The starting design is a 63-residue minibinder that lays its second helix across a ToxN/AbiQ family toxin from an Erysipelotrichales type III toxin-antitoxin system. Its loops add contacts, and its acidic fourth helix meets target lysines. All structures and binding effects here are computed predictions, not experimental findings.

Target sequence: MVQLGNLYFIKQSFFDLVQDSTLPINKPSDKMGEHGRPSFCAIKIDQGNYYWVIPFSHQVDKYQKVYDKNIRKYGRCDTIEFGYVLGEKKAFLLQNMFPVTEEYFKNVYIDKNTNKPIELSDKLKRNLKSKANKLLSFYYRKGIKLMFTDVEGILQKLNVI

Starting design, the first running best: MEKVKFEIFEDFSKDDLILIVQLFGNRAAEQNMNKDQFIELLKQYPEVEDVEDFLLEEFEEDQ

Modelled complex:
Amino acid sequence: MVQLGNLYFIKQSFFDLVQDSTLPINKPSDKMGEHGRPSFCAIKIDQGNYYWVIPFSHQVDKYQKVYDKNIRKYGRCDTIEFGYVLGEKKAFLLQNMFPVTEEYFKNVYIDKNTNKPIELSDKLKRNLKSKANKLLSFYYRKGIKLMFTDVEGILQKLNVI
Amino acid sequence: MEKVKFEIFEDFSKDDLILIVQLFGNRAAEQNMNKDQFIELLKQYPEVEDVEDFLLEEFEEDQ
Repeated sequence: MVQLGNLYFIKQSFFDLVQDSTLPINKPSDKMGEHGRPSFCAIKIDQGNYYWVIPFSHQVDKYQKVYDKNIRKYGRCDTIEFGYVLGEKKAFLLQNMFPVTEEYFKNVYIDKNTNKPIELSDKLKRNLKSKANKLLSFYYRKGIKLMFTDVEGILQKLNVI
Repeated sequence: MEKVKFEIFEDFSKDDLILIVQLFGNRAAEQNMNKDQFIELLKQYPEVEDVEDFLLEEFEEDQ
């Protein structure tokens, strides 16, 4: 059963279905063997019964430049959040979040030392959910498809719109 | 200056404009867009027609 706040791997069959070249996960450098790339499960949409997930990247230096520019110019960054996963800093890419239905969730990401789901800090989880809700509210309110991901195309292929 | 810049767009709150400039600017940077490519991107989003000049100005400042 999918639980909000956990990190999940997503089945390859999802990526085969959506074939969205804007997803970082579809690039060879982003794949991690047979498990794929994990994502943070942030929001459940009850109508249509699907979830919004946020991918994250180890390329911290790359995304730090974008983050710092946005802070300098606008006093905030709505598209990137940094946090630690297993003691390593990661960049959570809110503008690349994507919808997925329950059948495409694979394994919850387990901390091998505790044999339990990896725990993100409460602050990181709150910040990710807050920023994700802000982007989704803007998307639904204005109808603008401004995420890198083809949100409407994915939702149509998932048969939830 | 920043306050005046964001106040001229009636259909978009300040928060909306800050989101829009980040999303378009980040996408342009990720794809290494030149000015012509950025203009073609903006044409795909009639929803931002009223703020196109603002978005182009922000893009040019980043170059």

## Step 1: Q22->N

What does Q22->N do to predicted binding? It causes a large decline. In helix 2, binder Q22 hydrogen-bonds to target N70 and to the side chain and backbone of target D78. Asparagine keeps the amide but is one carbon shorter, so it may not reach them. The variant cannot be placed reliably and is discarded.

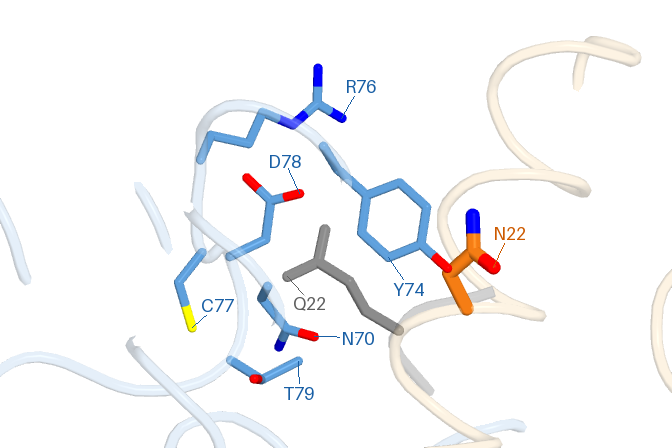
Q22->N overlaid on the earlier pose near target N70, Y74 and D78, with the old side chain gray, the new one orange and target residues blue. In every panel, a dashed line is a polar contact in that particular model; the text counts only contacts that most of the models share.

## Step 2: L19->Q + E47->L + E61->A

Would dropping L19->Q + E47->L + E61->A mean missing a better binder? No, drop it; predicted binding declines. In helix 2, position 19 trades target D78 and F138 for K134 and L135. Loop position 47 leaves target I144, and position 61 in helix 4 loses its salt bridge to target K73. Binder E30 also loses its bridge to target K62. Any of these losses could contribute.

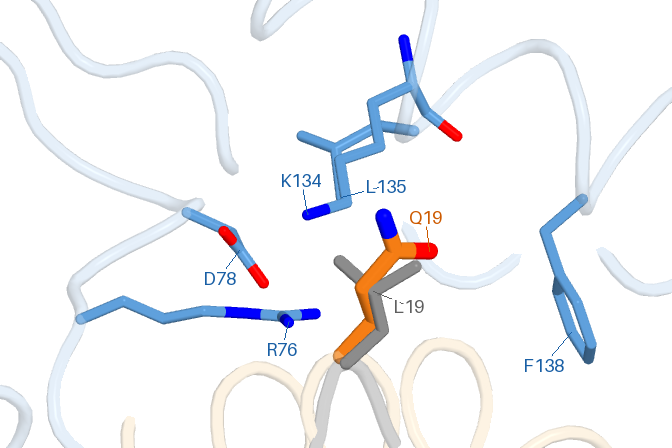
L19->Q beside target D78, K134, L135 and F138.

## Step 3: I20->V

True or false: I20->V is predicted to bind less tightly than the running best? False; modelled binding is roughly equal. The smaller helix 2 side chain still rests against target F138 and also meets L146. Binder D15 gains a salt bridge to target K134, and binder R27 a hydrogen bond to the backbone of target M147. Either branched hydrophobic residue seems to fit, and I20 stays.

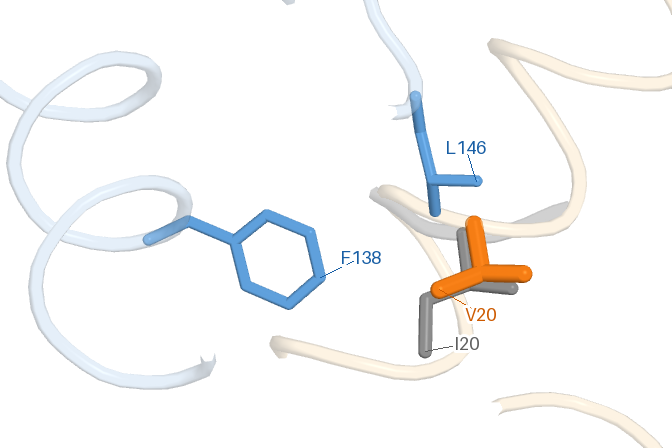
I20->V beside target F138 and L146.

## Step 4: G25->D

Up, down or flat: where does G25->D send predicted binding? Down. This helix 2 glycine only grazes target K69, whereas aspartate hydrogen-bonds to target Y74. That new bond does not explain the decline, though partly burying a charge may cost more than it returns. G25 stays.

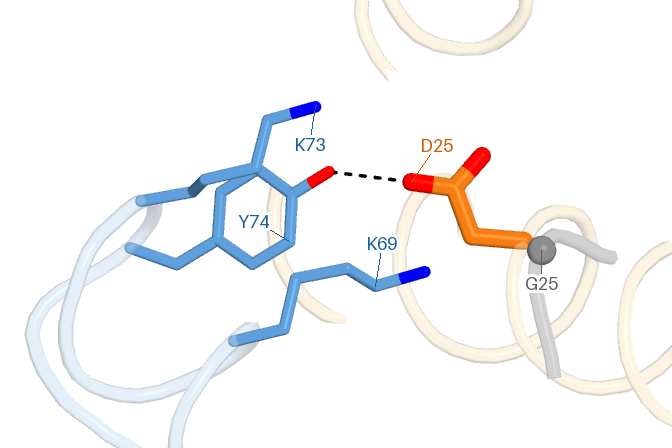
G25->D near target K69, K73 and Y74.

## Step 5: R27->G

What is the predicted binding consequence of R27->G? A steep decline. Binder R27 lies against the ring of target F148, and without it no dependable binding position emerges. Glycine removes that side chain and may also loosen helix 2, so the loss could involve both packing and folding. R27 stays.

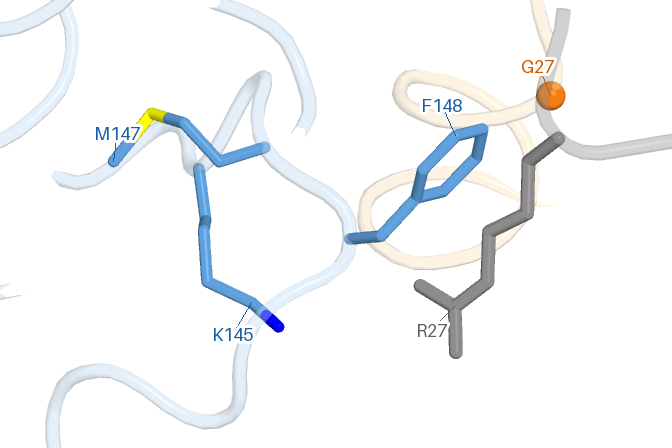
R27->G near target K145, M147 and F148.

## Step 6: D11->N + I18->T + D62->N

Does D11->N + I18->T + D62->N deserve a place on the panel? No, it is expected to bind less well. Loop position 11 keeps its backbone hydrogen bond to target K142, and threonine in helix 2 still touches target Y74 and R76. In helix 4, position 62 exchanges salt bridges with target K69 and K73 for a hydrogen bond to K73. Lost charge or threonine's smaller nonpolar surface may outweigh contacts gained elsewhere, but neither is tested alone.

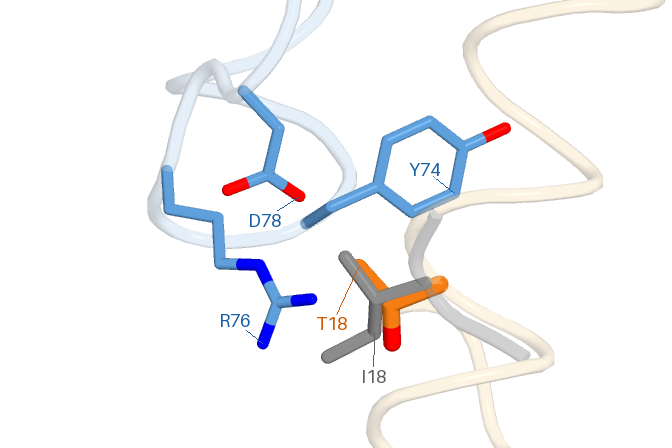
I18->T beside target Y74, R76 and D78.

## Step 7: I18->T + L23->M + N26->F

Is it true that I18->T + L23->M + N26->F weakens predicted binding? Yes, greatly, and it is set aside. In the running best, I18 touches target Y74 and R76, L23 nestles against target Q95 and L146, and N26 hydrogen-bonds to target T79 and Q95. With these helix 2 positions changed together, placement becomes uncertain and no single substitution can be blamed.

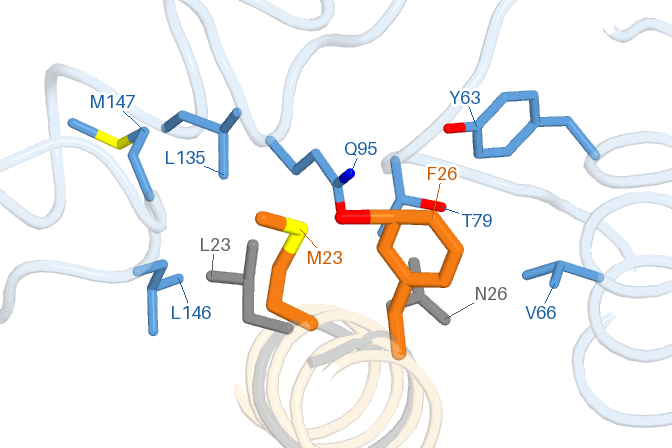
L23->M + N26->F near target Y63, T79, Q95 and L146.

## Step 8: D16->E + I18->T + Q22->F

Does D16->E + I18->T + Q22->F move computed binding up or down, or leave it flat? Far down, so the running best stands. Binder D16 normally pairs with target R141 and K142, and glutamate would hold that charge farther out. Threonine trims position 18, while phenylalanine cannot make Q22's hydrogen bonds. The modelled complex is too uncertain to separate these effects.

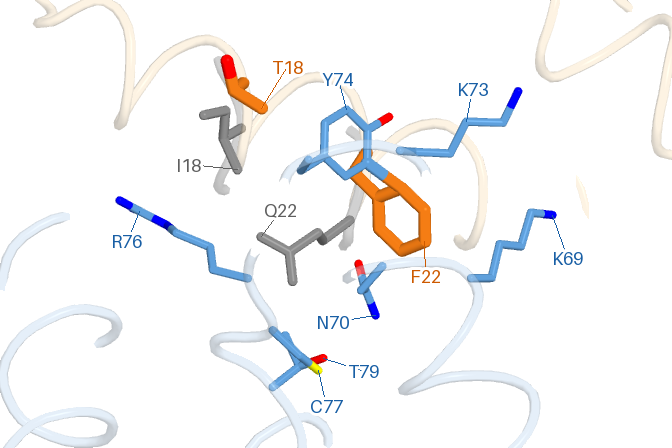
Q22->F + I18->T near target N70, Y74 and R76.

## Step 9: Q22->F

In brief, what does Q22->F alone do to predicted binding? It falls sharply, with no trustworthy arrangement on the target. This substitution could therefore account for the previous result. Since both a shorter amide and an aromatic ring fare badly, the site around target N70 and D78 appears to need glutamine's reach and polarity together. Q22 stays.

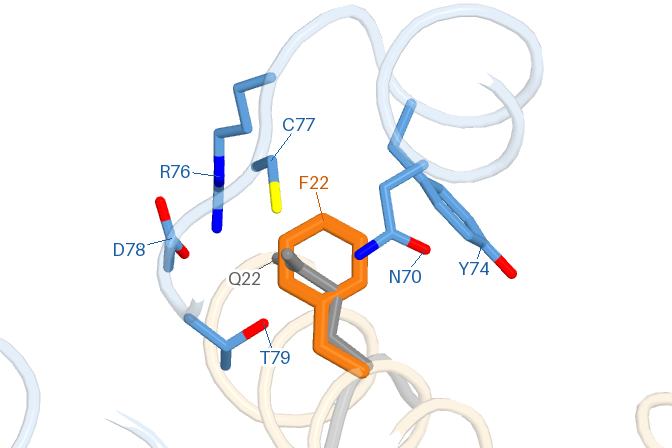
Q22->F beside target N70, Y74 and D78.

## Step 10: D11->F + Q22->N + E30->D

Would a better binder be lost by discarding D11->F + Q22->N + E30->D? No, predicted binding is far weaker and the placement unresolved. Binder D11 holds target K142 through its backbone, which phenylalanine could also do. Shortening E30 in helix 2 might withdraw it from target K62 and F148. However, Q22->N is already very damaging alone, so little can be inferred about its companions.

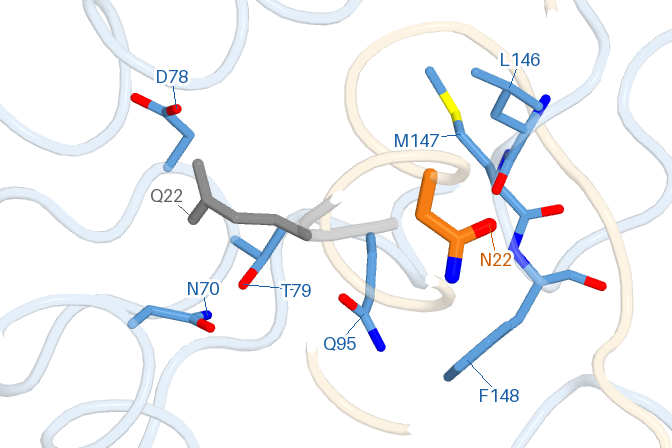
Q22->N overlaid on the earlier pose, with target N70, D78 and T79.

## Step 11: Q22->G + N26->L + R27->Y

True or false: Q22->G + N26->L + R27->Y loosens modelled binding? True, by a wide margin, and none is kept. The variant removes the amides that bond to target N70, D78, T79 and Q95, and replaces the arginine beside target F148. Its own contacts cannot be established. Losing Q22 is a plausible cause, given the earlier steps.

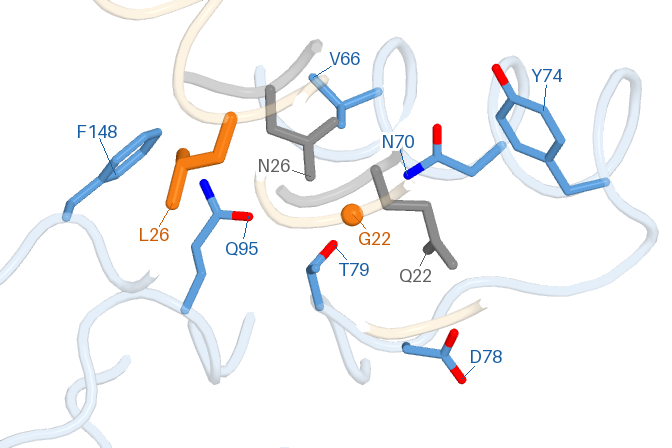
Q22->G + N26->L overlaid on the earlier pose near target N70, D78, T79 and Q95.

## Step 12: D16->W

Is predicted binding up, down or flat with D16->W? Down. Tryptophan in helix 2 leans on target F138, K142 and I144 but gives up the salt bridges to R141 and K142. Among other shifts, binder D11 loses its hydrogen bond to target K142, and binder E30 its bridge to target K62. This basic patch seems to prefer charge to bulk, and D16 stays.

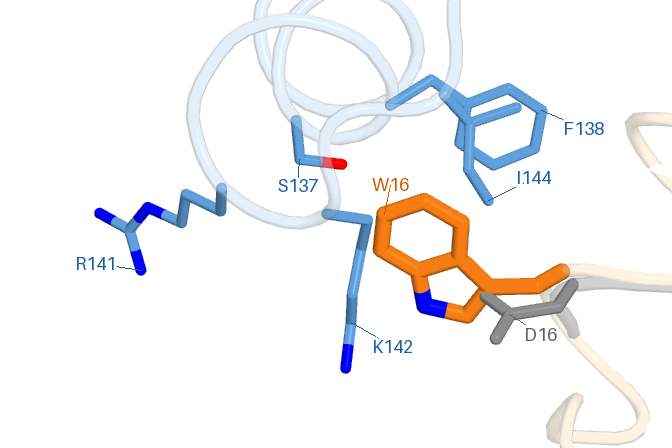
D16->W beside target F138, R141, K142 and I144.

## Step 13: N26->F

What is the predicted effect of N26->F on binding? Improvement. This helix 2 position gives up hydrogen bonds to target T79 and Q95, and the ring settles among target Y63, T79, I80, L93, Q95 and N96. Binder D15 gains a salt bridge to target K134, while binder E30 trades target K62 for a hydrogen bond to N96.

Filling this partly hydrophobic pocket probably repays the lost bonds, which suggests that step 7 suffered from its other substitutions or from the combination. This variant becomes the running best.

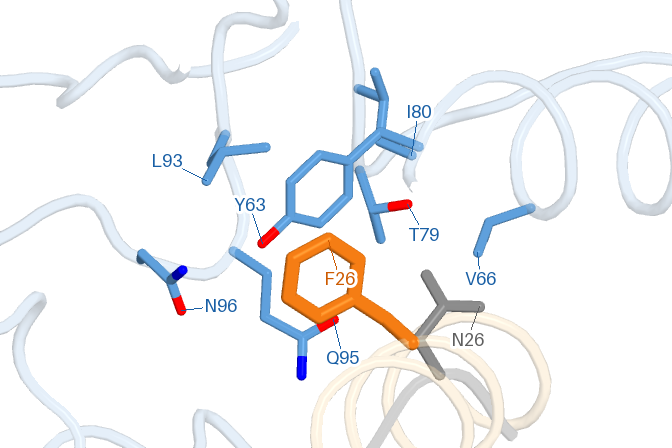
N26->F among target Y63, T79, I80, L93, Q95 and N96.

## Step 14: E2->K + R27->K + D62->S

Is E2->K + R27->K + D62->S worth keeping? No, expected binding falls far below the new running best, without a settled pose. Binder E2, in the opening loop, has no lasting target contact. Lysine at 27 lacks arginine's flat end group, which may suit target F148, and serine at 62 cannot form salt bridges with target K69 and K73. Their separate costs are unknown.

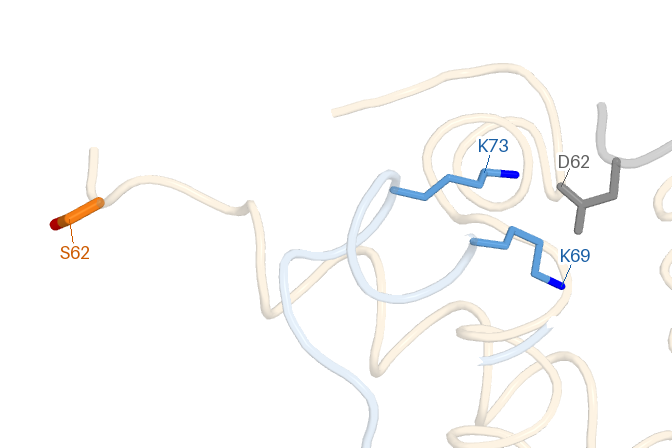
D62->S overlaid on the earlier pose beside target K69 and K73.

## Step 15: A29->Y

Is A29->Y predicted to bind less tightly than the running best? Yes, much less. In helix 2, binder A29 just brushes target K62 and V66. Tyrosine may be too large for that gap, although the variant's position is too doubtful to confirm a clash. A29 stays.

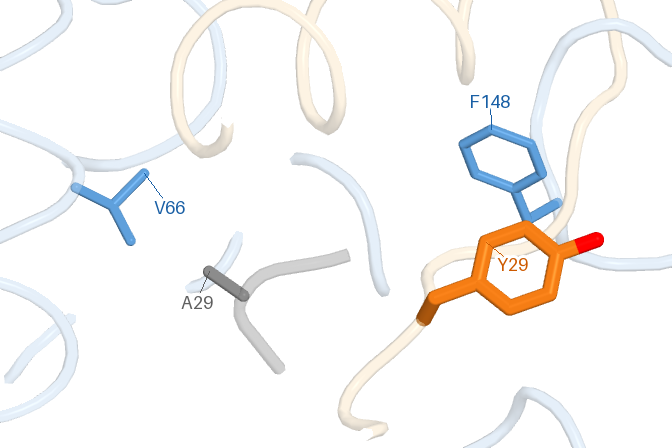
A29->Y overlaid on the earlier pose near target V66 and F148.

## Step 16: E2->K + K3->I + F26->L

Up, down or flat: how does E2->K + K3->I + F26->L affect predicted binding? Up, and all three are carried forward. Leucine at 26 keeps target Y63 and exchanges the ring's other partners for V66 and F148, a nonpolar setting that should suit it. Binder K2 sits near the like charge of target K73, and binder I3 in helix 1 makes no persistent contact. Leucine is thus the likeliest contributor, but no variant isolates it.

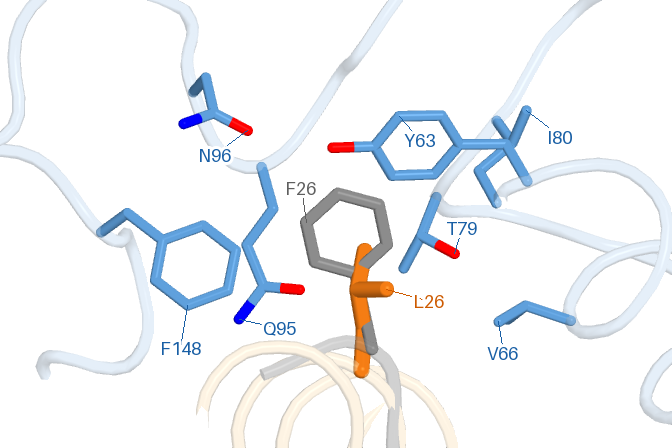
F26->L among target Y63, V66, Q95 and F148.

## The overall best

Which design comes out ahead? The one carrying E2->K + K3->I + N26->L relative to the start. It is predicted to bind far better than the starting design, and its interface is modelled with confidence.

Final sequence: MKIVKFEIFEDFSKDDLILIVQLFGLRAAEQNMNKDQFIELLKQYPEVEDVEDFLLEEFEEDQ

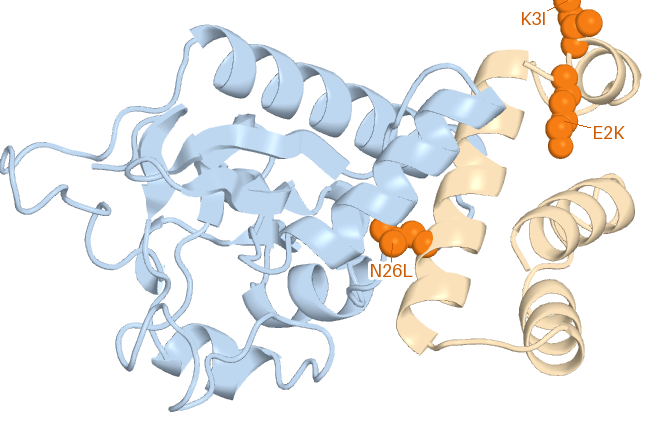
The whole final complex, with the target pale blue, the binder pale orange and side chains that differ from the start as orange spheres.

## What the target wants

What do the predictions favor? Helix 2 carries the interface, with glutamine at 22 reaching target N70 and D78, arginine at 27 against target F148, and a hydrophobic residue at 26 beside target Y63. Nonpolar side chains at 19, 20, 23 and 24 cover target F138 and L146, with valine tolerated at 20. Acidic residues appear useful at 16, facing target R141, and in helix 4, facing target K69 and K73, though the helix 4 evidence comes only from combined substitutions.

The predictions argue against replacing Q22 or R27, and against tryptophan at 16, aspartate at 25 or tyrosine at 29. Positions 25 and 29 seem best kept small.